The target is a DUF1476 family protein from Rhodobacterales.

Target sequence: MTTFDDREAAFENKFAHDETMKFAATARACKRVALWVARCLGMGREDAENYAQNLMMDDIHEAGHSDFMARLRQDLRGRIPDADLHRKMDEELATAMDEIQSDPSLNPA

Starting binder: MSPRTSEFLIKLMFADNDEELEELERKIEEVLEEFEKNENLSPEERISRIIFRFLLRIVRRRRRRRRRRR

Backbone model:
């Protein structure tokens, strides 16, 4: 009982940590892109934080984030080309994944 | 990851004062109490319980750090 429970608990802990870190990396990228868009729209710091948080909360049910990106595109009204918006998202995703993998403080034991 | 767990993670990412952190801590404790009362957690619920325990440690650590800065 104890040995199997310890092994199962260790596996579950690792799985939960890995899933949390994967979500955190993606969420970090989404936040950075949304804040970047908010700056392009001239928002102050508090308004930018609220904008990003609201968009991310509205998107929690969608794995691919297509509605999140569409909303950003709609709000931009052409100020930034669509290709540049998607490139920014790809860049921030790559950066966030590297940060999670490279920083022990972001990968808690 | 469940939508509820995602909601808490996002709220934690944006929390920027002790009052918001206190409310998050309280709500996380309520979720963990729900798990404690359920004798038949699914595998997914067991994973969620672990994640919420992790979130609780993060919130408490951030509240301790903020109190020290005051």
């Amino acid at each position: 009982m104890t040995t199997f429970d310890d092994r199962e608990a260790a596996f579950e802990n690792k799985f939960a940590h890995d899933e949390t870190m994967k979500f955190a990396a993606t969420a970090r990228a989404c936040k950075r892109v949304a804040l970047w868009v908010a700056r392009c729209l001239g928002m102050g710091r508090e308004d930018a934080e609220n904008y990003a948080q609201n968009l991310m909360m509205d998107d929690i049910h969608e794995a691919g984030h297509s509605d999140f990106m569409a909303r950003l595109r709609q709000d931009l009204r052409g100020r930034i080309p669509d290709a540049d918006l998607h490139r920014k998202m790809d860049e921030e995703l790559a950066t966030a994944m590297d940060e999670i993998q490279s920083d022990p403080s972001l990968n808690p034991a | 990851m469940s939508p509820r767990t995602s909601e808490f993670l996002i709220k934690l990412m944006f929390a920027d004062n002790d009052e918001e952190l206190e409310e998050l801590e309280r709500k996380i404790e309520e979720v963990l109490e729900e798990f404690e009362k359920n004798e038949n957690l699914s595998p997914e619920e067991r994973i969620s319980r672990i994640i919420f325990r992790f979130l609780l440690r993060i919130v408490r650590r951030r509240r301790r750090r903020r109190r020290r800065r005051r």

The structures and effects described here come from a structural model, so they are plausible predictions that no experiment has checked.

The first trial is Lys27Glu, in the binder's second helix, where the lysine makes no lasting contact with the target. Predicted affinity is essentially unchanged. The glutamate also stays clear, which probably explains why the charge reversal matters so little. The starting design remains the parent sequence.

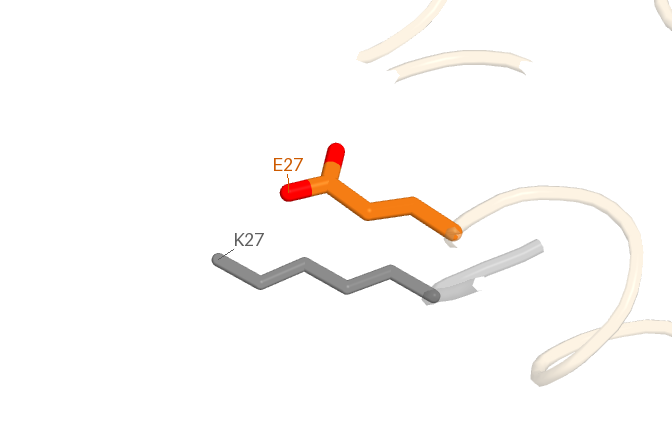
Lys27Glu, with the old side chain in gray and the new in orange; target residues, blue in these close-ups, are too distant to appear here. Throughout, dashed lines are the polar contacts of just the one model drawn; the discussion ignores those that don't recur across predictions.

Trial 2 combines Met1Arg + Ile50His + Phe54Leu. The N-terminal Met1 lies against target Glu19 and Phe23, with a backbone hydrogen bond to Glu19. In the third helix, Ile50 touches target Glu12, Asn13 and Ala16, and Phe54 touches target Thr20, Met21 and Pro108. The combination is predicted to impair binding. His50 keeps the same partners, but Arg1 only grazes target Ile60, and Leu54 retains just Thr20. Lost nonpolar contact at positions 1 and 54 may be responsible, though neither edit is tested alone.

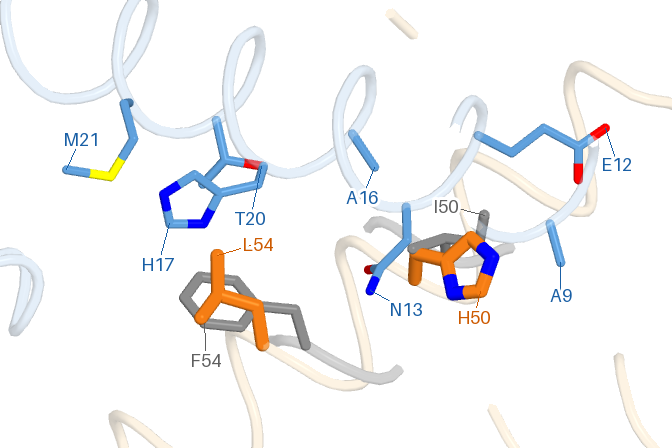
Ile50His + Phe54Leu, with target residues including Glu12, Asn13, Ala16, Thr20 and Met21.

Trial 3 is Glu7Leu + Phe14Ile + Arg46Val. In the first helix, Glu7 rests against target Met57, and Phe14 sits among target Lys31, Glu49, Ala52, Gln53 and Met56. Arg46, in the third helix, forms salt bridges with target Glu8 and Glu12. Predicted affinity is far lower, and the model cannot place the binder reliably. Removing an aromatic ring and the salt bridges together plausibly loosens both helices.

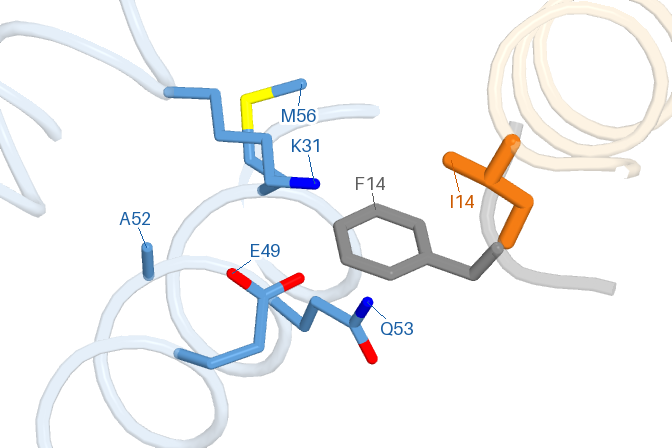
Phe14Ile, with target Lys31, Glu49, Ala52, Gln53 and Met56.

Met1Arg + Phe14Asn + Arg46Lys, in trial 4, replaces the methionine beside target Phe23, the ring beside target Met56 and the arginine paired with the target's glutamates. This is predicted to be severely damaging, and no dependable binding arrangement emerges. Lysine preserves the positive charge, so suspicion falls on the small, polar Asn14, although either other edit could contribute.

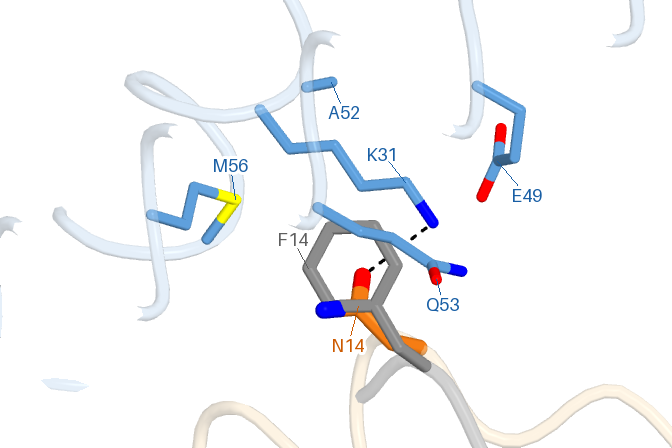
Phe14Asn, with target Lys31, Glu49, Ala52, Gln53 and Met56.

Trial 5 makes the single edit Ile47Thr, at a third-helix residue that contacts target Glu12, Phe15 and Ala16. The variant is less likely to bind, by the model. Thr47 still meets Phe15 and Ala16 but no longer reaches Glu12. Threonine is branched like isoleucine, yet smaller and more polar, so it probably covers this largely nonpolar patch less well.

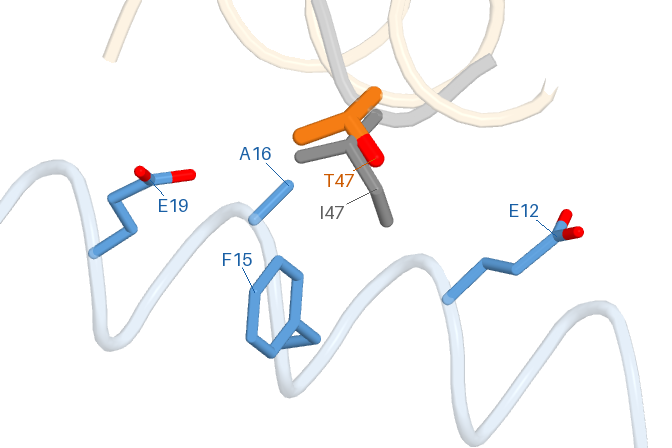
Ile47Thr, with target Glu12, Phe15, Ala16 and Glu19.

Trial 6 puts Ile47Ala at the same patch of target Glu12, Phe15 and Ala16. Again, predicted affinity is lower. Ala47 touches only Phe15, and binder Arg46 loses its salt bridge to Glu12. Other contacts shift, including a new hydrogen bond from binder Arg57 to target Asn13, without making up the loss. Since alanine is nonpolar, the two results together suggest that size matters here.

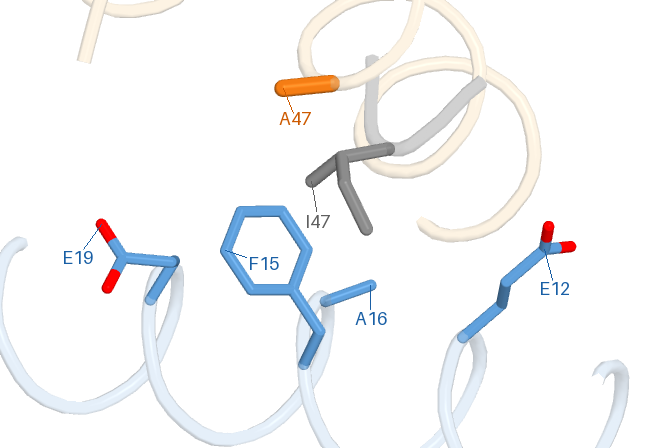
Ile47Ala, with target Glu12, Phe15, Ala16 and Glu19.

In trial 7, Phe14Tyr + Ile50Lys + Ile51Leu alters the ring near target Lys31 and Met56 and two isoleucines that meet target Ala16. The set is predicted to impair binding greatly, leaving the binder's position uncertain. An extra hydroxyl might crowd the ring's site, or the edits near Ala16 might disturb the third helix's fit. The trial cannot separate these explanations.

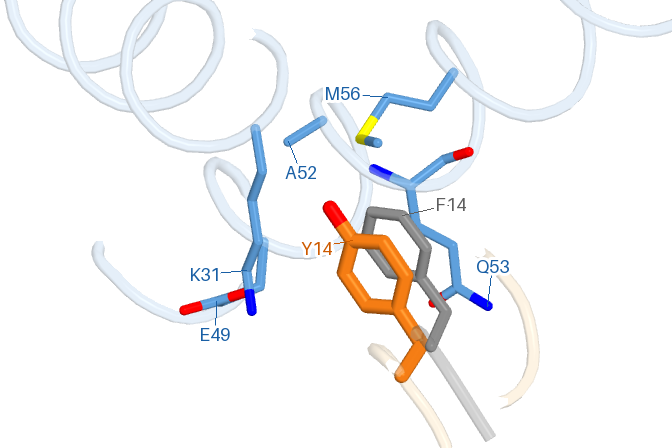
Phe14Tyr, with target Lys31, Glu49, Ala52, Gln53 and Met56.

Trial 8 is Ser6Lys, in the first helix, where the serine touches target Phe23 and Ile60. The edit is predicted to improve binding. Lys6 keeps both contacts and adds hydrogen bonds to the backbone of target Ile60 and Glu62. Lysine probably suits this spot because its hydrocarbon stem can lie along nonpolar residues while its amino group reaches backbone carbonyls at the end of a target helix. This variant becomes the parent sequence.

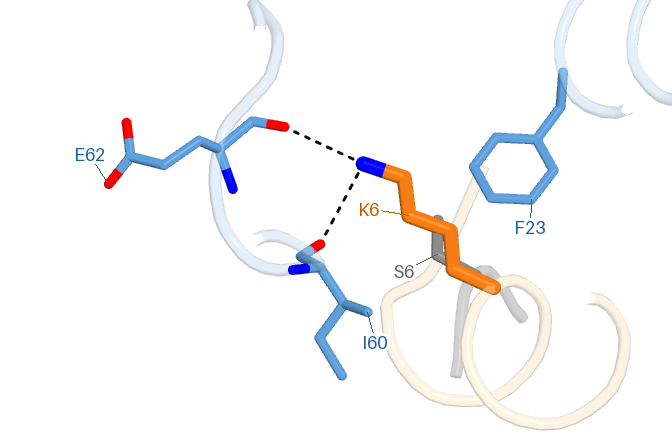
Ser6Lys, with target Phe23, Ile60 and Glu62.

Trial 9 tests Phe54Tyr. In the current parent sequence, Phe54 contacts target Thr20 and Leu106. The hydroxyl is predicted to be tolerated, without a clear benefit. Tyr54 keeps Thr20 and trades Leu106 for target Met21, apparently an even exchange. The edit is not kept.

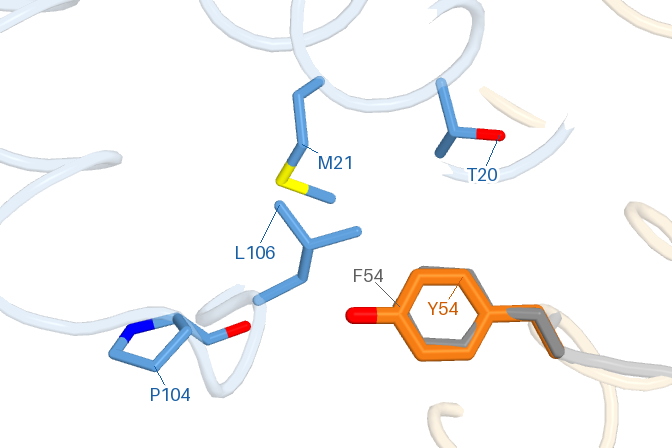
Phe54Tyr, with target Thr20, Met21, Pro104 and Leu106.

Trial 10 brings together Met13Leu + Phe54Ile + Ile58Met. Met13, in the first helix, touches target Ala27, Arg28, Lys31 and Met56, and its backbone hydrogen-bonds to Lys31. Phe54 meets target Thr20 and Leu106, while Ile58, a turn further along, has no persistent partner. The combination is predicted to be advantageous.

Leu13 gives up Met56 but keeps the rest, including the hydrogen bond. Ile54 lies against target His17 and Thr20, and Met58 reaches target Pro108, while binder Phe14 loses touch with target Glu49. The longer, flexible methionine may help by engaging the target's C-terminal loop, but no edit can be credited individually. All three join Lys6 in the parent sequence.

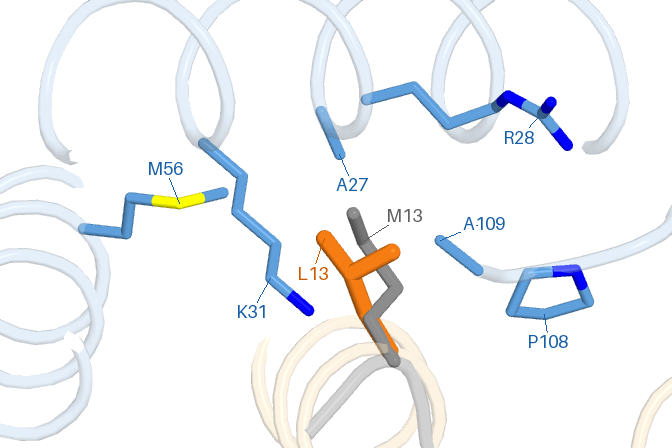
Met13Leu, with target Ala27, Arg28, Lys31, Met56, Pro108 and Ala109.

Trial 11, Pro43Arg, changes a proline at the start of the third helix that only brushes target Glu12. Predicted affinity stays about level. Arg43 does contact target Phe11 and form a salt bridge with Glu12, but binder Arg46 already pairs with that glutamate, so another charge may add little. The proline stays.

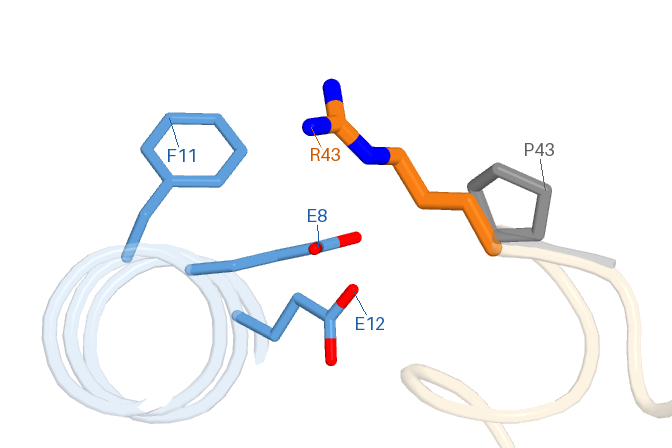
Pro43Arg, with target Glu8, Phe11 and Glu12.

Trial 12 is Glu30Gln + Glu44Ala + Arg61Ala. Neither glutamate engages the target consistently, and Arg61 just skims target Ser105. By the model, the variant is about as likely to bind as the parent sequence, and it is set aside. None of the replacements settles against the target, suggesting that these charges are peripheral.

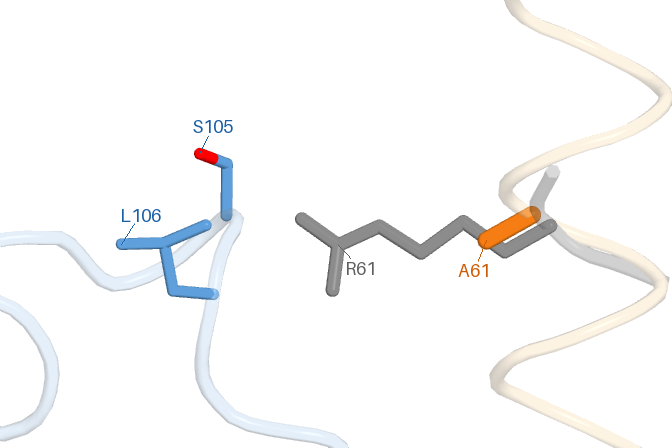
Arg61Ala, with target Ser105 and Leu106.

Trial 13 tries Glu7Met where the glutamate leans on target Met57. The edit is predicted to be neutral and is not carried forward. Met7 touches the same residue, so glutamate's methylene groups may already supply what this contact needs.

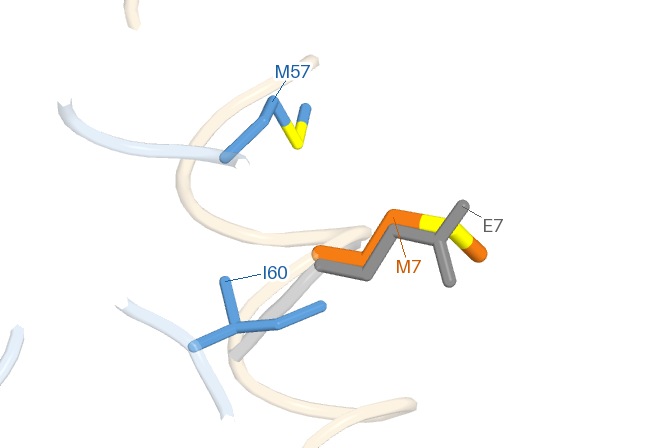
Glu7Met, with target Met57 and Ile60.

In trial 14, Ile50Ala trims the side chain facing target Glu12, Asn13 and Ala16. Predicted affinity hardly moves. Ala50 makes only faint contact with Asn13 and Ala16, and binder Ile54 takes over from Ile47 against Ala16. That adjustment may compensate, and bulk seems less important here than at position 47. The parent sequence keeps Ile50.

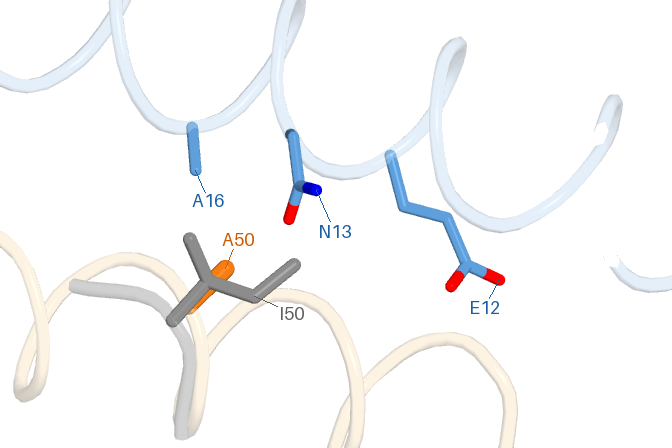
Ile50Ala, with target Glu12, Asn13 and Ala16.

Val31Ile, in trial 15, enlarges a second-helix residue that lies outside the interface. It is predicted to make no real difference and is not adopted. Ile31 also stays off the target. Contacts appear elsewhere, such as binder Leu9 with target Ala24 and binder Phe14 with target Glu49, but the contacts do not reveal why these bring no gain.

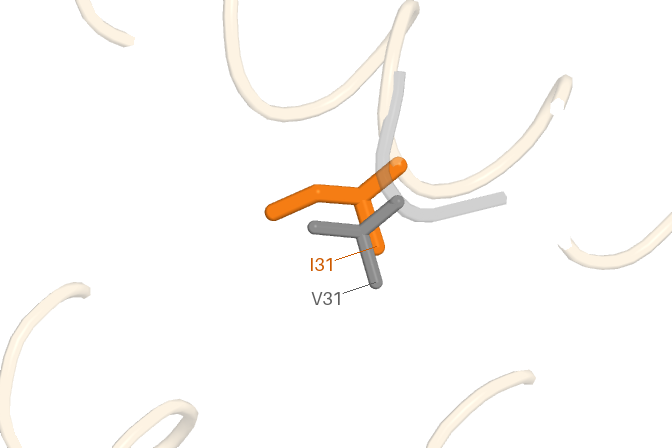
Val31Ile, with no target residue near enough to be drawn.

Trial 16 combines Glu7Met + Lys11Arg + Arg57Glu. Binder Glu7 and Lys11 both touch target Met57, while binder Arg57 has no regular partner. The edits are predicted to be tolerated, with no advantage, and are not kept. Met7 and Arg11 maintain the Met57 contact, Glu57 remains unengaged, and binder Arg61 gains a hydrogen bond to the backbone of target Ser105. Target Met57 appears to accept various long side chains.

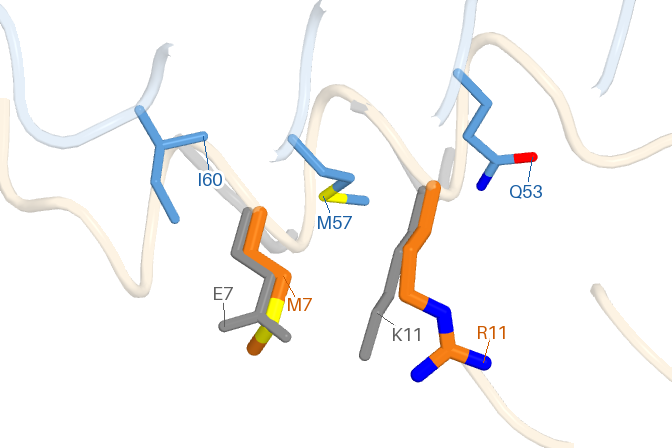
Glu7Met + Lys11Arg, with target Gln53, Met57 and Ile60.

The best design overall comes from trial 10. It carries Ser6Lys + Met13Leu + Phe54Ile + Ile58Met, has a confidently modelled interface and is predicted to bind better than the starting design.

Final binder: MSPRTKEFLIKLLFADNDEELEELERKIEEVLEEFEKNENLSPEERISRIIFRILLRMVRRRRRRRRRRR

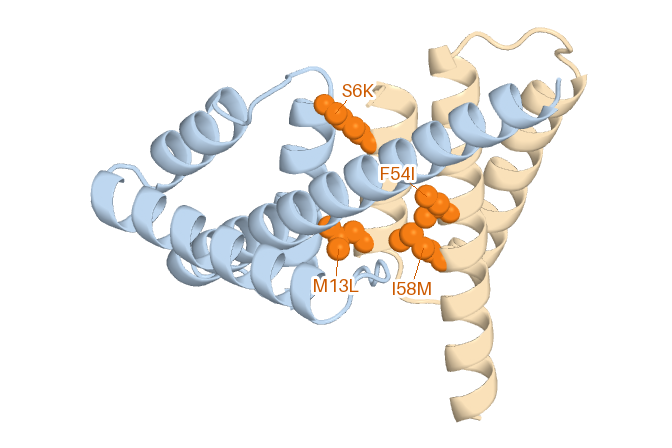
The final complex, with the target in pale blue, the binder in pale orange and the side chains that differ from the start as orange spheres.

The predictions favor a binder that holds this target with its first and third helices. On the first, nonpolar Leu9, Ile10, Leu13 and Phe14 cover the surface around target Phe23, Ala27, Met56 and Met57. Lysine at position 6, able to reach the backbone of target Ile60 and Glu62, is the only edit predicted to help on its own. Phe14 is safest left alone: every variant replacing it fares much worse in the model, though each carries other edits too.

On the third helix, the predictions favor a sizeable hydrophobic residue at 47 against target Phe15 and Ala16, so avoid threonine or alanine there. Keeping Arg46 beside target Glu8 and Glu12 is prudent, although its role is never isolated. Ile54 against target Thr20 and Met58 against target Pro108 are favored as a set with Leu13. Positions 7, 11 and 50 allow some variation, while an added salt bridge from position 43 and the second-helix edits tried bring no predicted gain.